Client: The target is a TIGR03643 family protein from unclassified Pelagibacteraceae.

Target sequence: MKFSVSEISDIIELAWDDQTDFSHITKLYNIDEGEVKKIMKKNIKRKSYEIWRKRIAQRSAQKTQLKGRAHG

Starting minibinder: SAVRRFREAAEAILRDEEPSESAREDFERLREEALELLEEGELSGEEESEIYRFLADVRAFIAARLGGKSRRAERLKRRIERLLDRIVEVFERQ

Backbone model:
Amino acid sequence: MKFSVSEISDIIELAWDDQTDFSHITKLYNIDEGEVKKIMKKNIKRKSYEIWRKRIAQRSAQKTQLKGRAHG
Amino acid sequence: SAVRRFREAAEAILRDEEPSESAREDFERLREEALELLEEGELSGEEESEIYRFLADVRAFIAARLGGKSRRAERLKRRIERLLDRIVEVFERQ
């Protein structure tokens, strides 16, 4: 990885954003989703990474059902 | 203490003091305090994730405020305040 400490921190923060999709990070840093996952895995605790992975998987499931009945 | 400085930095941002250019500097100061907490604390992964979520929410709050999105900013502020309370409690418990 070729990013500064400051850039790594920025990428982590963008990845944790509840509304940021990976295309935004790709446009800013010219990295794909796989590279974002590698950065996260290397730079945060294992359990934190697992929590983040679960959170983005849940967002993908909700995105598939964007107008689900759970949205009032 | 480190957690006291972190809380003060966060609260300064949450006040409606400046919709302006200093927002970036204020956030960078908050980030530095948060990174210090991450290095110093004996944190579970869950506790670490709350600090990262907190930073993401503050960043989104600043953007929402600058963009005139009052309702989003208010929702984010409430979420940020809850996260801040939990983070402070973790470090004061130690």

Consultant: All structures and effects discussed here come from a prediction model, and real binding may differ.

Client: What happens when the binder takes Arg53Val in helix 3 together with Arg72Tyr in helix 4?

Consultant: The pair is predicted to strengthen binding and becomes the baseline. Arg53 lies against the target's Trp16 and Arg55, putting two positive charges close together. Valine keeps both contacts without the charge. Position 72 trades a salt bridge with the target's Asp18 for a hydrogen bond to Gln19, and the binder's Arg79 also loses its bridge to Asp18. Relief of repulsion is a plausible benefit, but neither swap can take the credit alone.

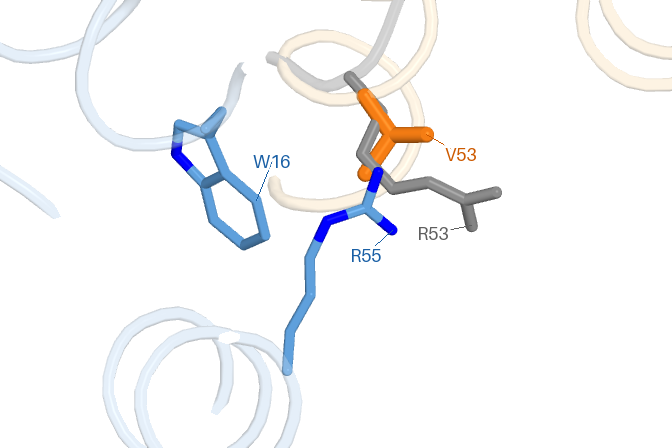
Arg53Val beside the target's Trp16 and Arg55, with the old side chain gray, the new one orange and target residues blue. Here and below, any dashes link polar atoms that lie close in one sampled model; a bond that most other predictions lack is treated as absent in the text.

Client: How about Leu43Asp, in the loop before helix 3, with Leu55Pro in that helix?

Consultant: This variant is strongly disfavored by the calculation, which finds no reliable way to dock it. In the baseline, the backbone of Leu43 hydrogen-bonds to the target's Lys45, and Leu55 rests against the target's Glu13. Proline may disrupt the helix, and aspartate may unsettle the loop by replacing a nonpolar group with a charge. Either could be responsible.

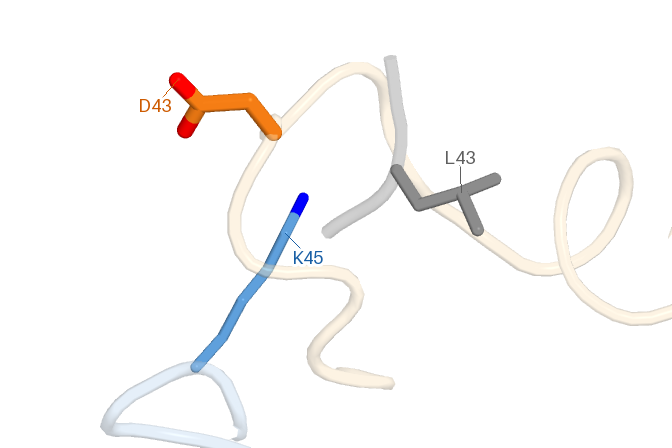
Leu43Asp laid onto the baseline pose, with the target's Lys45.

Client: What does Ile13Leu do in the binder's first helix?

Consultant: Predicted affinity rises, so the swap is kept. Neither side chain makes a lasting contact with the target, and the interface offers no explanation. Leucine generally suits helices better than isoleucine, so the benefit may lie in the binder's own fold.

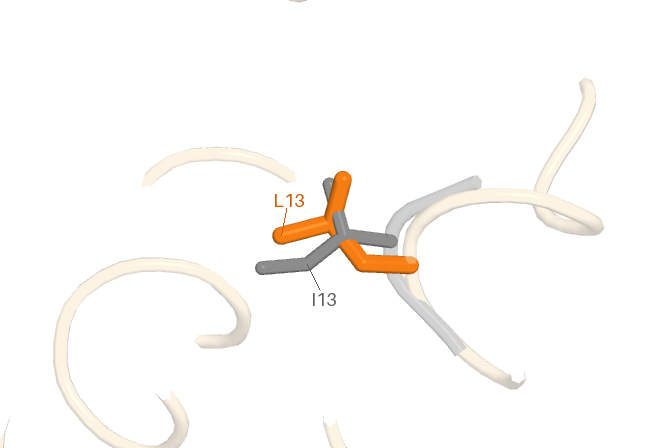
Ile13Leu, with no target residue near enough to be drawn.

Client: And Tyr52Phe, in helix 3?

Consultant: It is predicted to weaken binding, and tyrosine stays. Both rings sit against the target's Ile12, Trp16 and Ile44, a nonpolar patch well suited to an aromatic side chain. The chemical difference is the hydroxyl, but with the same neighbors before and after, the contacts do not show why it matters.

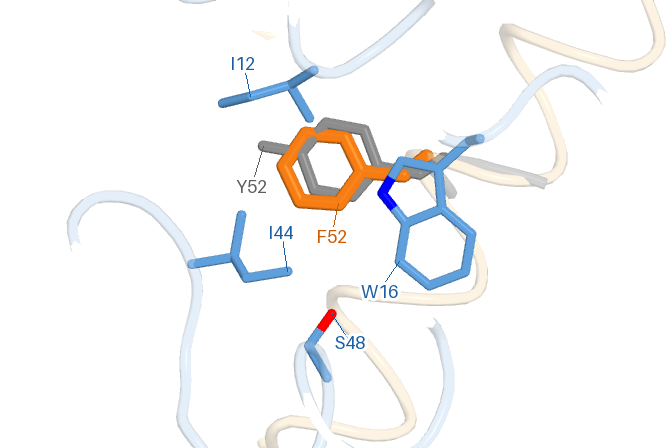
Tyr52Phe among the target's Ile12, Trp16, Ile44 and Ser48.

Client: What about Gly45Leu, at the start of helix 3?

Consultant: The swap is predicted to be very harmful, leaving no dependable bound arrangement. The binder's Gly45 only grazes the target's Lys45, Lys47 and Ser48. Leucine may not fit where the chains approach so closely, or the backbone may need a shape that glycine adopts more easily.

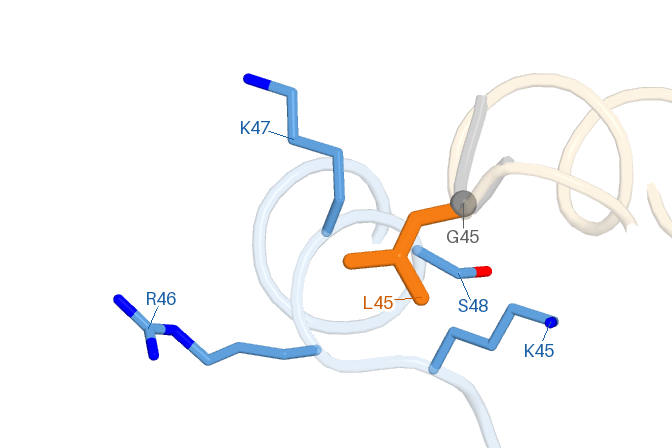
Gly45Leu laid onto the baseline pose, near the target's Lys45, Arg46, Lys47 and Ser48.

Client: Suppose Leu43Ala is combined with Tyr52Val.

Consultant: Together they are predicted to destabilize the complex severely, and the model cannot place the binder with any certainty. Valine lacks the reach of the ring that covers the target's Ile12, Trp16 and Ile44. Alanine could still offer a backbone hydrogen bond to the target's Lys45, but may support the loop less well. Their separate costs are unknown.

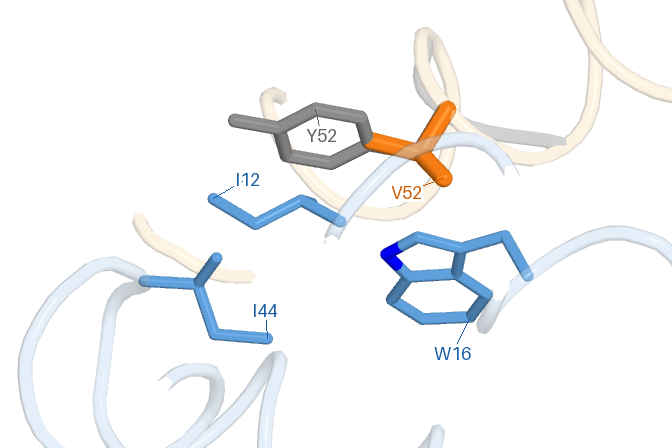
Tyr52Val laid onto the baseline pose, with the target's Ile12, Trp16 and Ile44.

Client: How does Val53Ala fare?

Consultant: Predicted affinity falls sharply, so valine remains. Alanine still touches the target's Trp16 but no longer reaches Arg55, and a new contact between the binder's Arg59 and the target's Leu14 does not compensate. Since alanine is also uncharged, avoiding repulsion seems to be only part of the job here. The position apparently needs enough bulk to meet both neighbors.

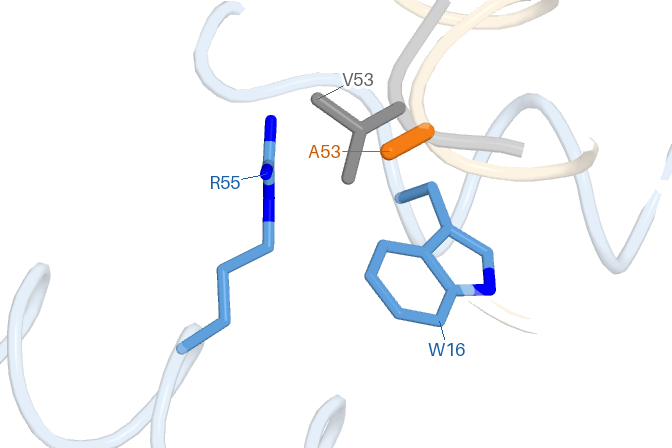
Val53Ala next to the target's Trp16 and Arg55.

Client: What is the effect of Leu55Ile, in helix 3?

Consultant: The calculation favors it, and it joins the baseline. Leucine leans on the target's Glu13, whereas isoleucine only brushes it. Less contact does not obviously explain a gain. The different branching may fit better within the binder, or leave more room for the glutamate.

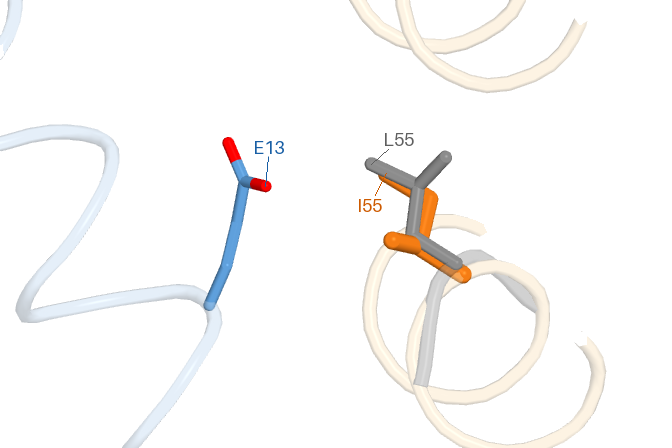
Leu55Ile near the target's Glu13.

Client: And Arg31Leu, over in helix 2?

Consultant: It is predicted to weaken binding greatly, with no convincing docked structure. Arg31 lies along the target's Glu13 and forms a salt bridge with it. Leucine is shorter and cannot pair with a carboxylate, which suggests that this charge pair is an important anchor.

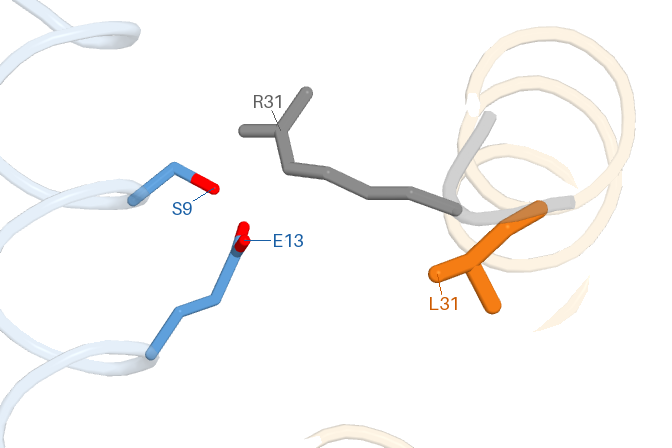
Arg31Leu laid onto the baseline pose, with the target's Ser9 and Glu13.

Client: What does Leu43Phe do on its own?

Consultant: The calculation strongly disfavors it. The backbone hydrogen bond to the target's Lys45 disappears, leaving only a glancing contact. A side chain can affect a bond it takes no part in, and here the larger ring probably shifts the loop out of position.

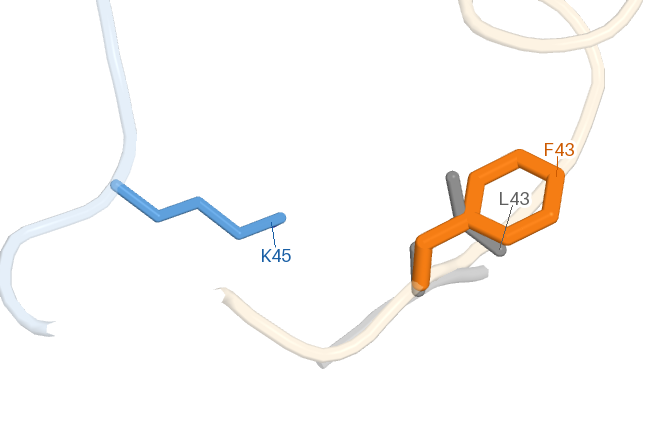
Leu43Phe beside the target's Lys45.

Client: And Leu43Val at the same spot?

Consultant: This one is predicted to stabilize the complex and is carried forward. The backbone bond to the target's Lys45 survives. Elsewhere, the binder's Glu48 settles against the target's Ser48, Tyr52 exchanges its contact with Ile44 for one with Glu13, and Arg79 regains its salt bridge to Asp18. A compact, branched side chain may hold the loop so that the whole binder seats better.

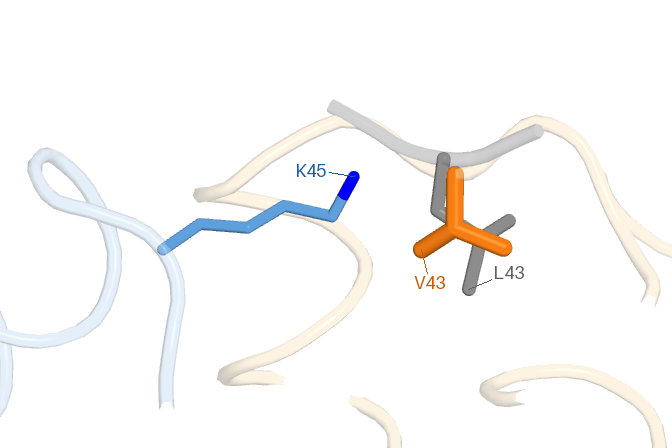
Leu43Val beside the target's Lys45.

Client: What about Glu46Trp with Val53Ile, both in helix 3?

Consultant: Predicted affinity falls steeply, and neither is kept. Position 46 still meets the target's Ile51, and position 53 still meets Trp16 and Arg55, so the contacts leave the drop unexplained. Both side chains grow without finding new partners. Crowding is possible, but it cannot be pinned on either swap.

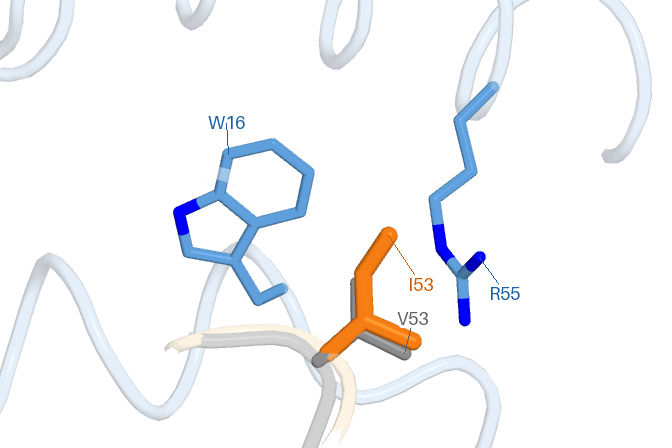
Val53Ile against the target's Trp16 and Arg55.

Client: How does Glu48Ile turn out, in the same helix?

Consultant: It is predicted to be highly harmful, and no trustworthy binding mode emerges. The binder's Glu48 nestles against the target's Ile44, Lys45 and Ser48, hydrogen-bonding to the backbone of Lys45 and to Ser48. An isoleucine side chain can make neither bond, so it would likely cover those polar groups without satisfying them.

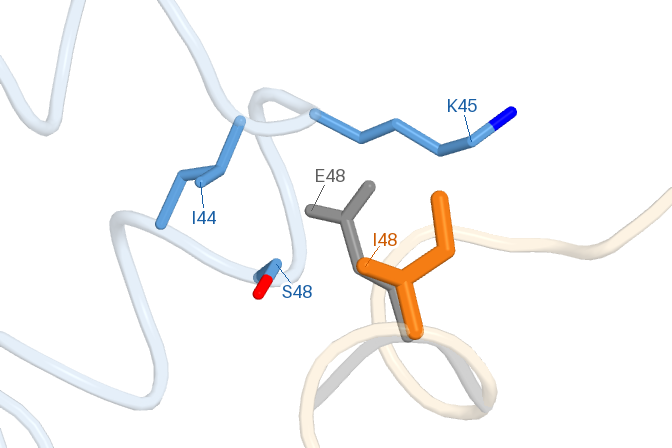
Glu48Ile laid onto the baseline pose, with the target's Ile44, Lys45 and Ser48.

Client: What does Tyr52Phe do now that the baseline carries Ile55 and Val43?

Consultant: Here it is predicted to destabilize the complex greatly, so it is set aside again. Tyrosine touches the target's Ile12, Glu13 and Trp16, while phenylalanine gives up Glu13 for Ile44. The binder's Gly45 and Ser49 gain backbone hydrogen bonds with the target's Ser48, but Glu48 no longer rests against that serine. The hydroxyl may help orient the ring, though no hydrogen bond to it is evident. The same swap can cost more in a different background.

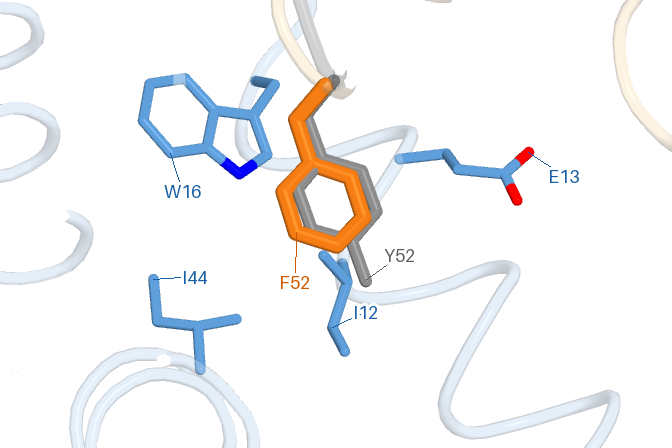
Tyr52Phe among the target's Ile12, Glu13, Trp16 and Ile44.

Client: Turning to helix 4, what about Tyr72Glu?

Consultant: The calculation disfavors it. Tyrosine both lies against the target's Gln19 and hydrogen-bonds to it, while glutamate hardly reaches it. The binder's Arg79 also loses its bridge to Asp18. Losing the hold on Gln19 is a likely cause, and a negative charge may be unwelcome near the target's Asp17 and Asp18.

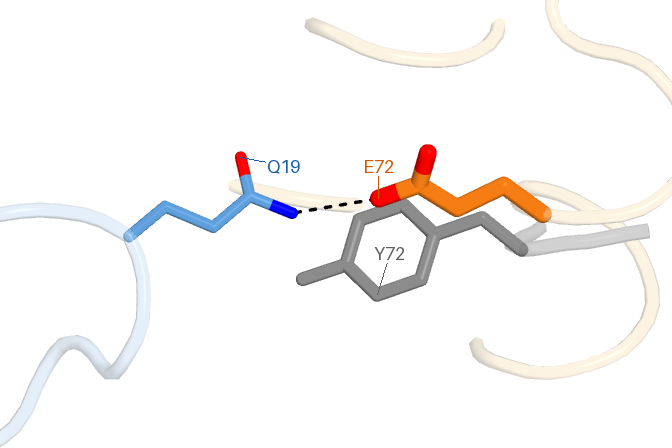
Tyr72Glu near the target's Gln19.

Client: And Tyr72Ala?

Consultant: Predicted affinity falls here too, so Tyr72 stays. Alanine makes no consistent contact with the target, and gains elsewhere, including a hydrogen bond from the binder's Arg31 to the target's Ser9, do not make up for it. Because a neutral replacement also loses ground, tyrosine's own interaction with Gln19 seems to matter.

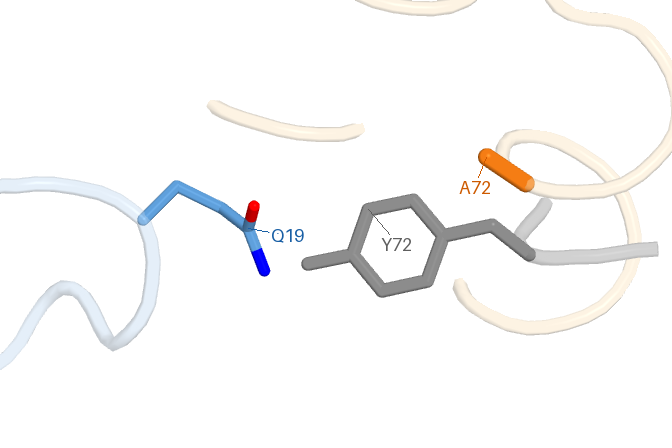
Tyr72Ala near the target's Gln19.

Client: What if Ala56Val, in helix 3, accompanies Tyr72Asp?

Consultant: The combination is predicted to weaken binding and is not adopted. Valine keeps alanine's contacts with the target's Trp16 and Asp17 and adds Glu13, but aspartate lets go of Gln19. The binder's Tyr52 also parts from Glu13, Val53 from Arg55, and Arg79 from Asp18. Other replacements of Tyr72 are already disfavored, so valine's own effect remains unclear.

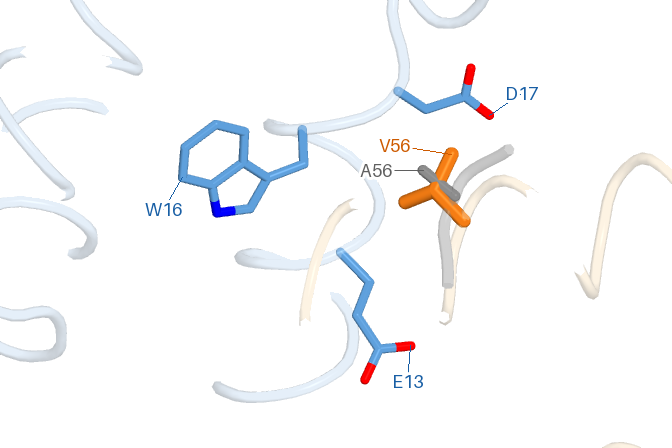
Ala56Val with the target's Glu13, Trp16 and Asp17.

Client: And Ala56Arg with Tyr72Asn?

Consultant: That pair is predicted to be very harmful. Arg56 keeps the contacts with the target's Trp16 and Asp17 and gains a salt bridge to Asp18, but it also brings positive charge close to the target's Arg55. Asn72 loses touch with Gln19. Repulsion or crowding may add to the loss of tyrosine, though the effects cannot be separated.

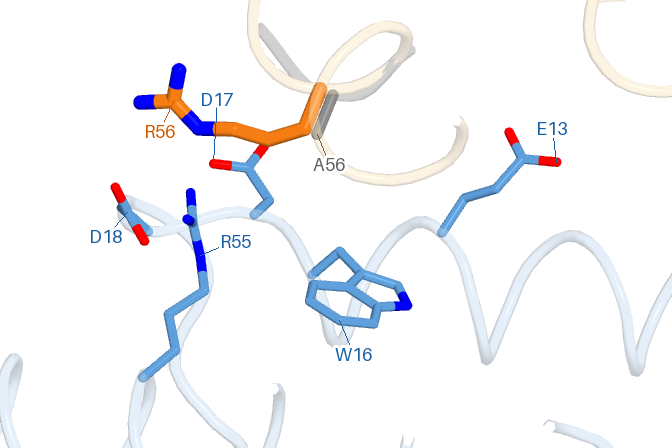
Ala56Arg among the target's Glu13, Trp16, Asp17, Asp18 and Arg55.

Client: Which design comes out best overall?

Consultant: The one carrying Ile13Leu, Leu43Val, Arg53Val, Leu55Ile and Arg72Tyr. It is predicted to bind far more strongly than the starting design, and its interface is modelled with confidence.

Final sequence: SAVRRFREAAEALLRDEEPSESAREDFERLREEALELLEEGEVSGEEESEIYVFIADVRAFIAARLGGKSRYAERLKRRIERLLDRIVEVFERQ

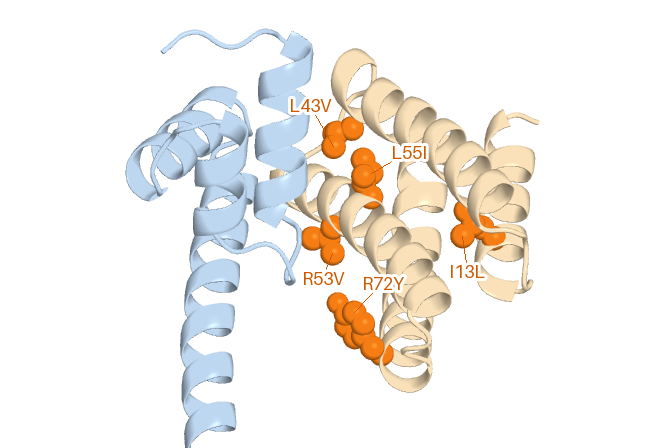
The whole final complex, with the target pale blue, the binder pale orange and the side chains that differ from the start as orange spheres.

Client: So what does this target want from a binder?

Consultant: The predictions favor a helix that covers the target's Trp16, here using Ser49, Tyr52, Val53 and Ala56. Position 52 does best with tyrosine, which also reaches Ile12 and Glu13. Position 53 suits an uncharged side chain large enough to meet the target's Arg55.

Around that center, they favor well-matched polar partners. The binder's Arg31 and Arg59 pair with Glu13, Arg79 pairs with Asp18, and Tyr72 holds Gln19. At the other end, Glu48 hydrogen-bonds to the target's Lys45 and Ser48, while a compact Val43 accompanies the backbone bond to Lys45 and glycine leaves room at binder position 45. Leu13 and Ile55 are also favored, perhaps through the binder's own fold.

The calculations argue against nonpolar replacements for Arg31 or Glu48, added bulk at binder positions 43 and 45, trimming Val53 to alanine, and giving up either Tyr52 or Tyr72. Proline within helix 3 and extra positive charge near the target's Arg55 also look unwise, though that evidence comes only from paired swaps.